Student: The target is the molybdopterin synthase sulfur carrier subunit from a Saprospirales bacterium.

Target sequence: MINIKYFGIAKEIVGNDVAFIESSTISVADLRQRMNEQYKAFKQIKGYMVAVNQEYAIDSQIINADDEVAIIPPVSGG

Starting antibody Fv, numbered sequentially along each chain: VH: QVQLVQSGAEVKKPGASVKVSCKASGYTFTSTYIHWVRQAPGQGLEWMGYIRPSKGKTKYNEKFRGKATMTSDTSASTAYMELSSLRSDDTAVYYCARKRNGQFEMDYWGQGTTVTVSS VL: DIVMTQSPSTLSASVGDRVTITCKASQDVSVLFAWYQQKPGKAPKLLISDDNTLHSGVPSRFSGSGSGTEFTLTISSLQPDDFATYFCQQLFSHPLTFGQGTKLEIK

The predicted pose of the binder on its target:
Amino acid sequence: MINIKYFGIAKEIVGNDVAFIESSTISVADLRQRMNEQYKAFKQIKGYMVAVNQEYAIDSQIINADDEVAIIPPVSGG
Amino acid sequence: QVQLVQSGAEVKKPGASVKVSCKASGYTFTSTYIHWVRQAPGQGLEWMGYIRPSKGKTKYNEKFRGKATMTSDTSASTAYMELSSLRSDDTAVYYCARKRNGQFEMDYWGQGTTVTVSS
Amino acid sequence: DIVMTQSPSTLSASVGDRVTITCKASQDVSVLFAWYQQKPGKAPKLLISDDNTLHSGVPSRFSGSGSGTEFTLTISSLQPDDFATYFCQQLFSHPLTFGQGTKLEIK
Repeated sequence: MINIKYFGIAKEIVGNDVAFIESSTISVADLRQRMNEQYKAFKQIKGYMVAVNQEYAIDSQIINADDEVAIIPPVSGG
Repeated sequence: QVQLVQSGAEVKKPGASVKVSCKASGYTFTSTYIHWVRQAPGQGLEWMGYIRPSKGKTKYNEKFRGKATMTSDTSASTAYMELSSLRSDDTAVYYCARKRNGQFEMDYWGQGTTVTVSS
Repeated sequence: DIVMTQSPSTLSASVGDRVTITCKASQDVSVLFAWYQQKPGKAPKLLISDDNTLHSGVPSRFSGSGSGTEFTLTISSLQPDDFATYFCQQLFSHPLTFGQGTKLEIK
């Protein structure tokens, strides 16, 4: 199960500070697509970052079941 | 309940090495990162790097690459930091601090280990 | 490296005062920052982290505000126990960096 933690405005959009995915693996790109499809407001917050195990990840990176994932919103000016 | 207890003060000569320990209790050691932060006398705080004990993964501030080596022993719930080729400007208090998995803040700190390097 | 610049470097105040300490980041750190209190000879203690959340056990007179590049720590009514050095820290990018500190002294 993949644990996702949401920060700042992302937490407000999801209505929770954590979520779980019952997949064994997912790419960062597919995670972005899933979140953007599930939450209309995510499509409007361009440039949120995905960190995997405390390191910022590129879209092709694969997230495994025991990885920690953080969704970090953009800020003003960005 | 959560506690990080560090090894005692060390006095070393230039060129020696020192290994500081940080023993964790009151929580699951492998569910966290251990960060190391130094504070030179009368100075601010400087992040040195971390170890993730569950995976043995380390990350160093480039300033300390080659100076510091971070390791852990999960069976002893203990993190270590070794400083090599000590110089007088390595004199500082060295702290370990916990970061929980999925969090970014350092919520509990060890008491600090004073390392003094003098000829 | 992200430079965290605190102001003021030293602040003199009396018990009961409202005090404000500011921290500026050299680039955007989102909501990923923390405030610590440090007394002489002691380890830092976490006060506030991530999106201005008060750490468990910290008195409610402490509060934080700001995001991105400017962050403020406020003590609404200063108590004797609050005279200490305060540090901000960005948690956004490695290497993690701290502000240079603000020493809060009794007037």

Tutor: All the structures here are computed, and every effect on binding is a prediction rather than a measurement.

Student: Heavy Y50 hydrogen-bonds to target E55, and light S30 to the backbone of target P73. Relative to the starting baseline, is the variant with heavy Y50D and light S30G a tighter or a looser binder?

Tutor: Looser, by prediction, with no reliable pose. Aspartate may repel target E55, and glycine gives up the serine hydroxyl, but their effects can't be separated.

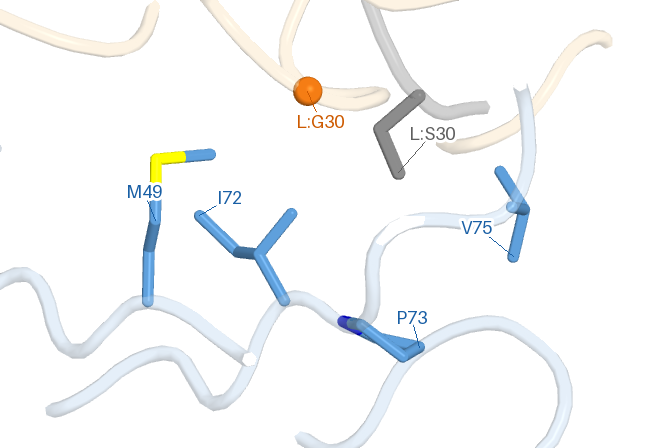
Light S30G near target M49, I72, P73 and V75, with the old side chain gray, the new residue orange and the target's residues blue. Throughout, dashed lines are the polar contacts of just the one model drawn; the text counts only contacts that most of the models share.

Student: Heavy F104 rests against target F7 and A70, and light L32 against target F7 and I72. Do heavy F104Y and light L32Y, plus light S30Y beside target P73, leave the target bound more firmly?

Tutor: No, far less firmly in the prediction, and the pose is uncertain. The hydrophobic patch around target F7 may have little room for added hydroxyls.

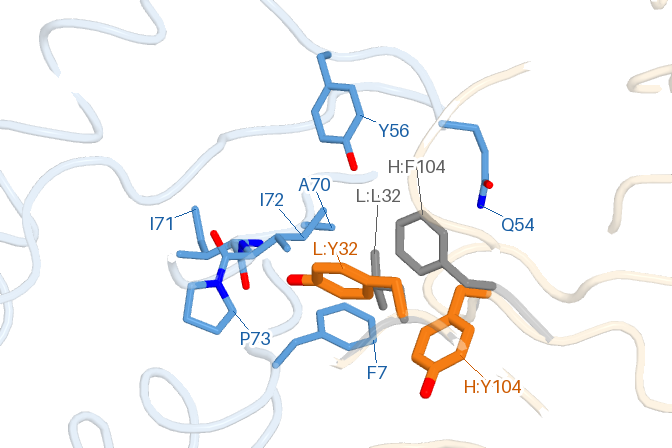
Light L32Y and heavy F104Y, laid onto the earlier pose, near target F7, A70 and I72.

Student: Heavy Y33 touches target Q54 and E68, heavy Q103 bonds to target K5 and Q54, and light F92 lies against target M49 and Y56. Are heavy Y33E, heavy Q103W and light F92L worth it?

Tutor: Probably not; binding is predicted to fall sharply. No dependable pose emerges, though placing a glutamate beside target E68 is one plausible cost.

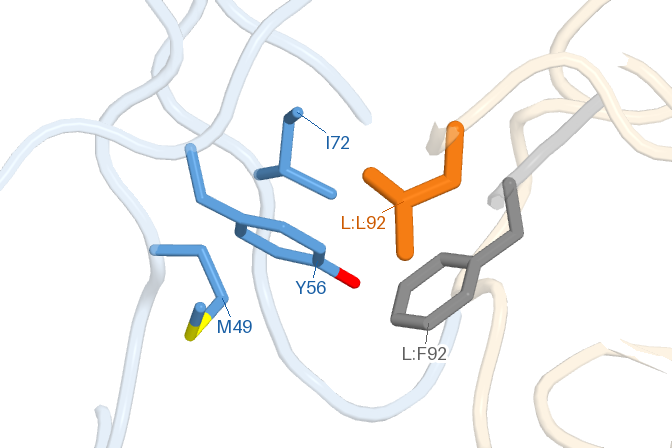
Light F92L beside target M49, Y56 and I72.

Student: Does light F92S alone, replacing that ring against target M49 and Y56, push affinity up or down?

Tutor: Down, the prediction says. The new contacts are unclear, but serine is probably too small and polar to cover that hydrophobic surface.

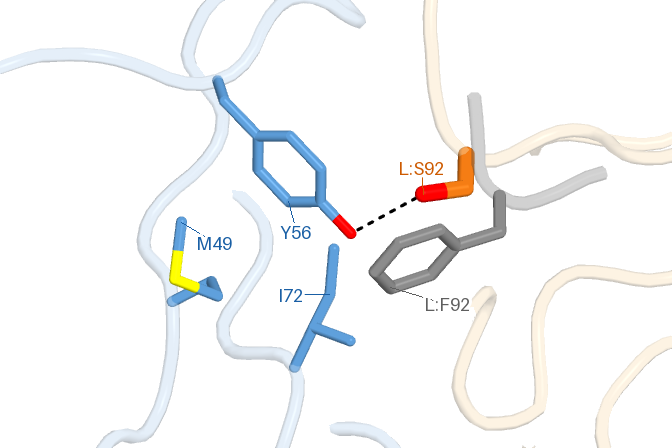
Light F92S beside target M49, Y56 and I72.

Student: Heavy Y33 and the backbone of heavy G102 both hydrogen-bond to target E68, and light S30 to target P73. Is binding impaired by heavy Y33N, heavy G102R and light S30N?

Tutor: Yes, it is predicted to be severely impaired. Losing the tyrosine's hold on target E68 may contribute, but there is no trustworthy pose to check.

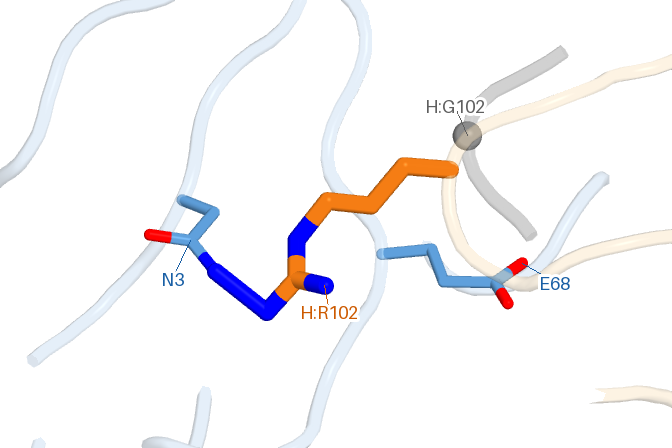
Heavy G102R near target N3 and E68.

Student: Heavy N101 only grazes target E68, while light F92 covers target M49 and Y56. Is the variant with heavy N101Y and light F92W tighter or looser?

Tutor: Much looser, as modelled. Both substitutions add bulk, but without a settled pose the contacts can't explain the drop.

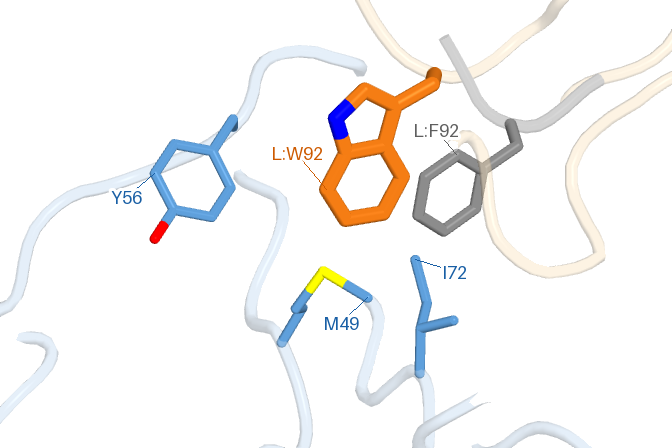
Light F92W beside target M49, Y56 and I72.

Student: Heavy G102 meets target E68 through its backbone. I'm curious whether heavy G102L leaves the target bound more firmly.

Tutor: Yes, more firmly by prediction, and this becomes the baseline. Leucine keeps the backbone hydrogen bond and nestles against N3, K5 and E68 on the target's strands. It probably fills space that glycine leaves empty, using the nonpolar stems of those polar side chains.

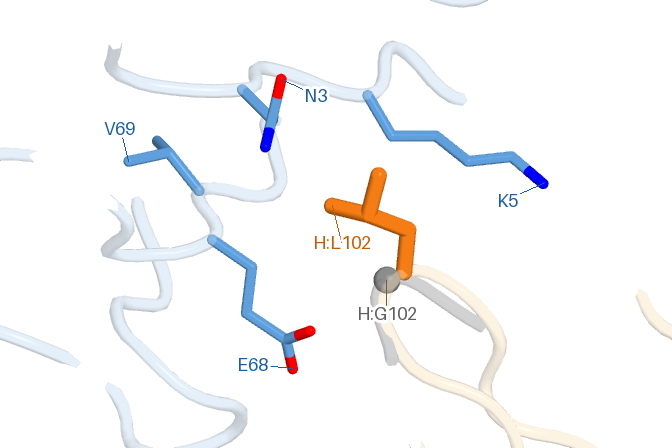
Heavy G102L among target N3, K5, E68 and V69.

Student: Heavy K99 hydrogen-bonds to target Q54, and light S30 to target P73. I'm thinking about heavy K99R with light S30Y. Worth it?

Tutor: Probably not; weaker binding is expected. Arginine adds a salt bridge to target E68, and tyrosine reaches target M49, I72 and P74. However, the pose shifts, heavy R52 loses its own bridge to target E68, and heavy Y50 lets go of target E55. The losses may outweigh the gains.

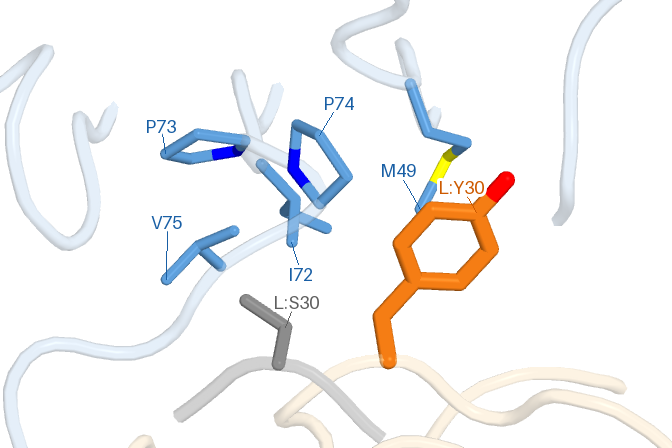
Light S30Y near target M49, I72, P73 and P74.

Student: Suppose heavy K99R and light S30Y come with heavy L102F, replacing the leucine against target N3, K5 and E68. Does affinity go up or down?

Tutor: Far down in the prediction, with no credible pose. This fares worse than the pair alone, suggesting that a rigid ring fits poorly where leucine sits, at least in this combination.

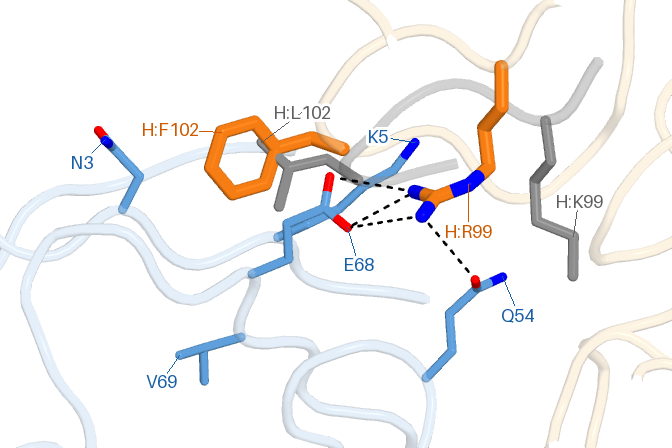
Heavy L102F and K99R near target N3, K5, Q54 and E68.

Student: Heavy R52 hydrogen-bonds to target N53 and forms a salt bridge with target E68, while light D50 touches target F7. Is binding impaired by heavy R52T with light D50I?

Tutor: Yes, heavily, according to the prediction. The pose is unresolved, but removing a long, positive side chain from an acidic region is a possible cause.

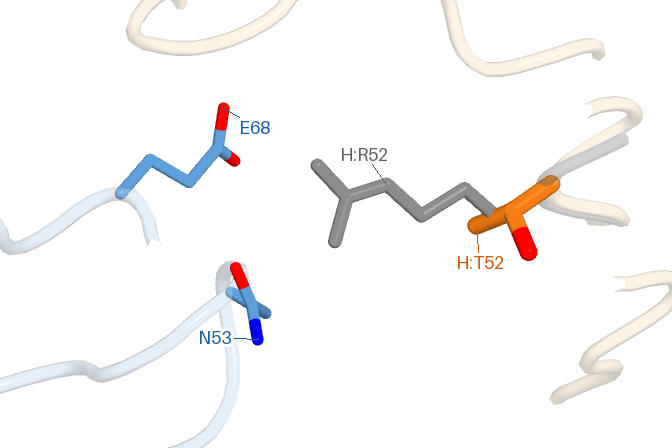
Heavy R52T, laid onto the earlier pose, near target N53 and E68.

Student: What about light S30Y alone, replacing the serine bonded to the backbone of target P73? Tighter or looser than the baseline?

Tutor: Looser, as computed. The ring spreads over target M49, I72, P73 and P74, but the heavy chain loses links to target E55 and D67, and light V31 leaves target F7. Accommodating it may disturb the fit elsewhere.

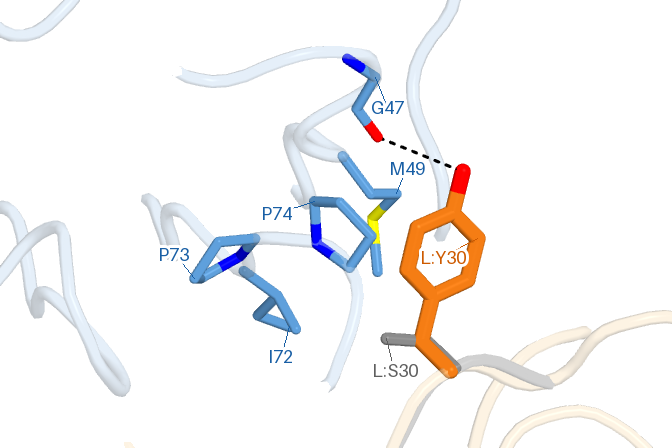
Light S30Y near target M49, I72, P73 and P74, with the old binder laid onto the new pose.

Student: Heavy R100 brushes target Q54, heavy L102 lies on target N3, K5 and E68, and heavy Q103 bonds to target K5 and Q54. Do heavy R100Q, L102G and Q103E hold the target more firmly?

Tutor: No, far less firmly by prediction, and no clear pose forms. Returning to glycine presumably surrenders the leucine's packing, though the other substitutions may also cost something.

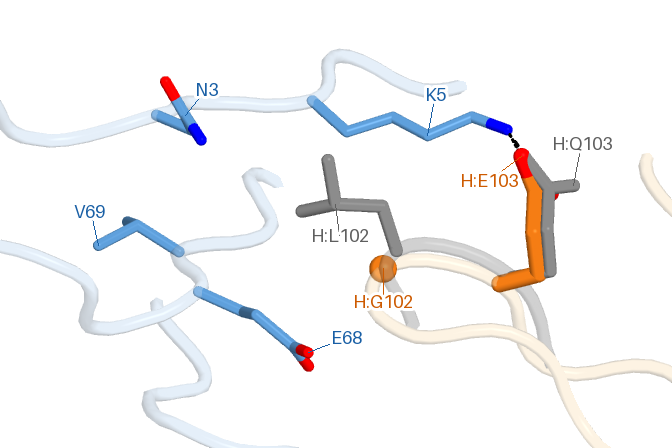
Heavy L102G and Q103E near target N3, K5 and E68.

Student: Heavy R52, heavy K55 and light D51 form salt bridges with target E68, D67 and K11, respectively. Are heavy R52N, heavy K55H and light D51H worth trying?

Tutor: Probably not; a steep fall in binding is predicted. The pose is unreliable, but giving up these complementary charges together is a likely reason.

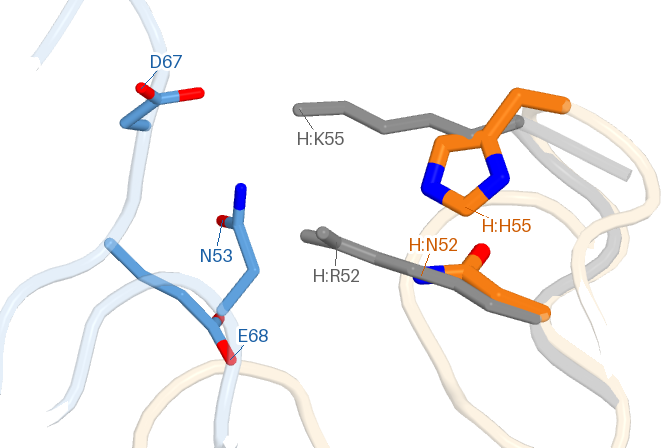
Heavy R52N and K55H, laid onto the earlier pose, near target N53, D67 and E68.

Student: Heavy Y33 hydrogen-bonds to target E68 and the backbone of target N53, and light D28 touches target V75. Does heavy Y33F with light D28E push affinity up or down?

Tutor: Down, as modelled. Glutamate gains a bond to the backbone of target S76. Phenylalanine keeps the ring against target Q54 but loses the tyrosine's hydrogen bonds, which suggests the hydroxyl matters, although the pairing leaves that unproven.

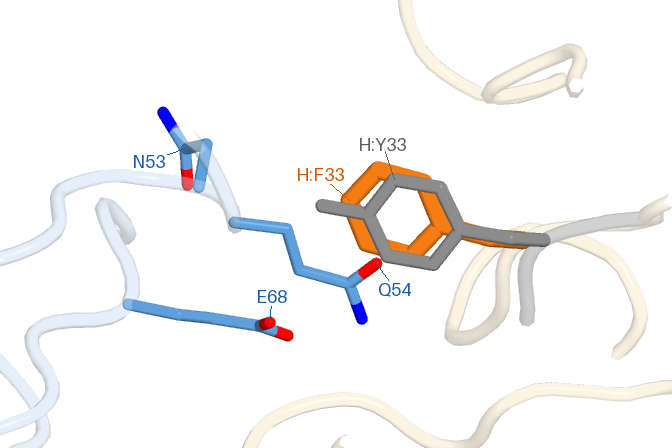
Heavy Y33F near target N53, Q54 and E68.

Student: Light L32 contacts target F7 and I72, and light F92 contacts target M49, Y56 and I72. Is binding impaired by light L32M with F92W?

Tutor: Yes, impaired, in the prediction. Both new residues keep the same partners, while light V31 loses target F7 and heavy F104 gains target Q54. These contacts don't clearly explain the decline.

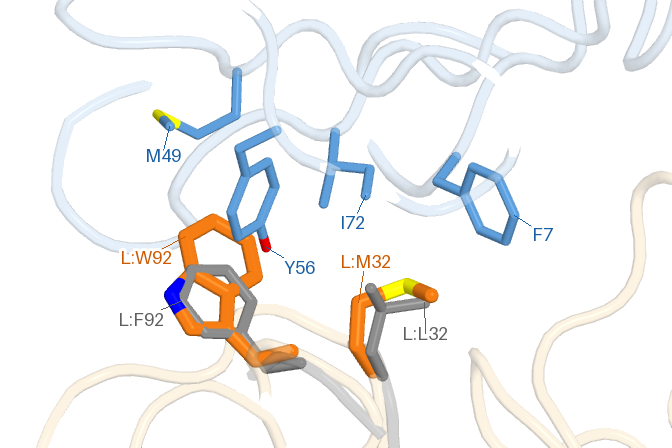
Light F92W and L32M near target F7, M49, Y56 and I72.

Student: Heavy K99 bonds to target Q54, and heavy N101 now leans on target E68. Is the variant with heavy K99R and N101F tighter or looser?

Tutor: Tighter, by prediction, so both join the baseline. Arginine forms a salt bridge with target E68, and phenylalanine lies along target D66, D67 and E68. Charge pairing and broader packing may outweigh the lost hydrogen bonds from heavy Y50 and R52 to target E55 and N53, though neither substitution can take sole credit.

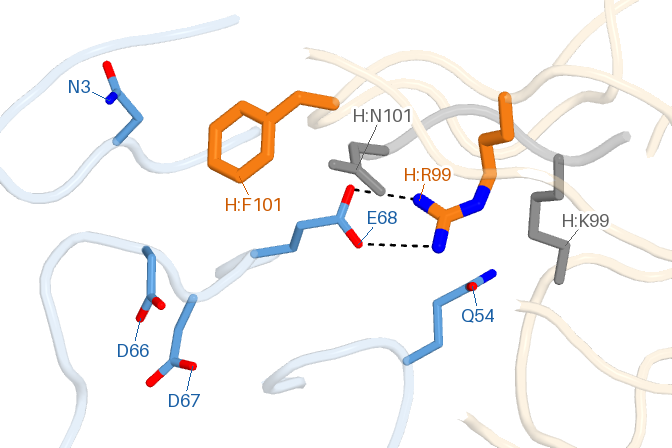
Heavy N101F and K99R near target Q54, D66, D67 and E68.

Student: Light S30 bonds to target P73, the backbone of light L91 bonds to target Q54, and light S93 skims that same glutamine. Do light S30Y, L91I and S93T leave the target bound more firmly?

Tutor: Yes, more firmly as computed, and all three enter the baseline. Tyrosine covers target M49, I72 and P74, isoleucine keeps the backbone bond, and threonine hydrogen-bonds to the backbone of target Q54. Light H94 also engages target E55. Since light S30Y alone is unfavorable on the earlier baseline, the gain may depend on its companions or on the altered heavy chain.

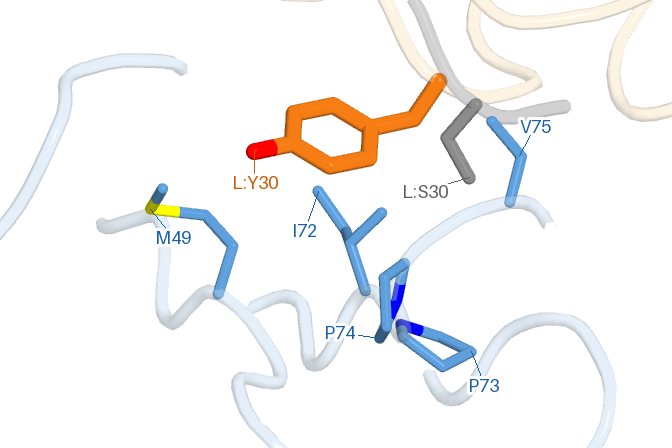
Light S30Y near target M49, I72, P74 and V75.

Student: Heavy K55 now hardly reaches target D66. I'm thinking about heavy K55Y. Worth it?

Tutor: Not for binding; about the same affinity is expected, so the baseline stays. Tyrosine lies against target D66 and hydrogen-bonds to it, perhaps just offsetting the loss of a positive charge near acidic residues.

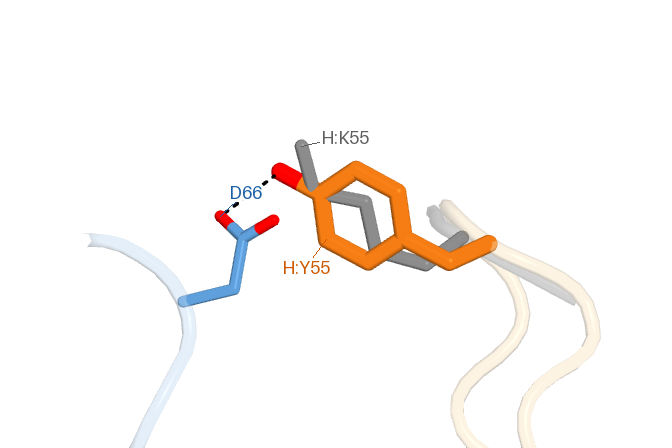
Heavy K55Y beside target D66.

Student: Which design comes out best overall?

Tutor: The one carrying heavy K99R, N101F and G102L with light S30Y, L91I and S93T. It is predicted to bind far better than the start, with a confidently modelled interface.

Its sequence: VH: QVQLVQSGAEVKKPGASVKVSCKASGYTFTSTYIHWVRQAPGQGLEWMGYIRPSKGKTKYNEKFRGKATMTSDTSASTAYMELSSLRSDDTAVYYCARRRFLQFEMDYWGQGTTVTVSS VL: DIVMTQSPSTLSASVGDRVTITCKASQDVYVLFAWYQQKPGKAPKLLISDDNTLHSGVPSRFSGSGSGTEFTLTISSLQPDDFATYFCQQIFTHPLTFGQGTKLEIK

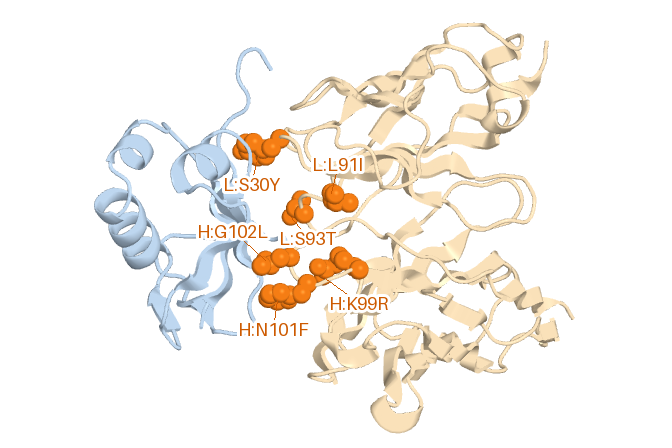
The whole final complex, with the target pale blue, the binder pale orange and the side chains that differ from the start as orange spheres.

Student: So what does this target want from a binder?

Tutor: Around the target's acidic D66 to E68 stretch, the predictions favor positive charge and hydrogen-bond donors, supplied by heavy R99, R52 and Y33. They also favor packing beside it, with an aromatic ring at heavy 101 and leucine at heavy 102. Only that leucine shows a gain on its own.

Across the target's hydrophobic F7, M49, Y56 and I72, they favor keeping heavy F104, light L32 and light F92, with light Y30 fitting in the final combination. Target Q54 and E55 suit polar partners such as light T93, light H94 and heavy K59.

The predictions argue against serine at light 92 and phenylalanine at heavy 102. Less certainly, because the substitutions come in groups, they discourage acidic residues facing target E55 or E68, removing heavy R52 or the hydroxyl of heavy Y33, tryptophan at light 92, and tyrosines crowded against target F7.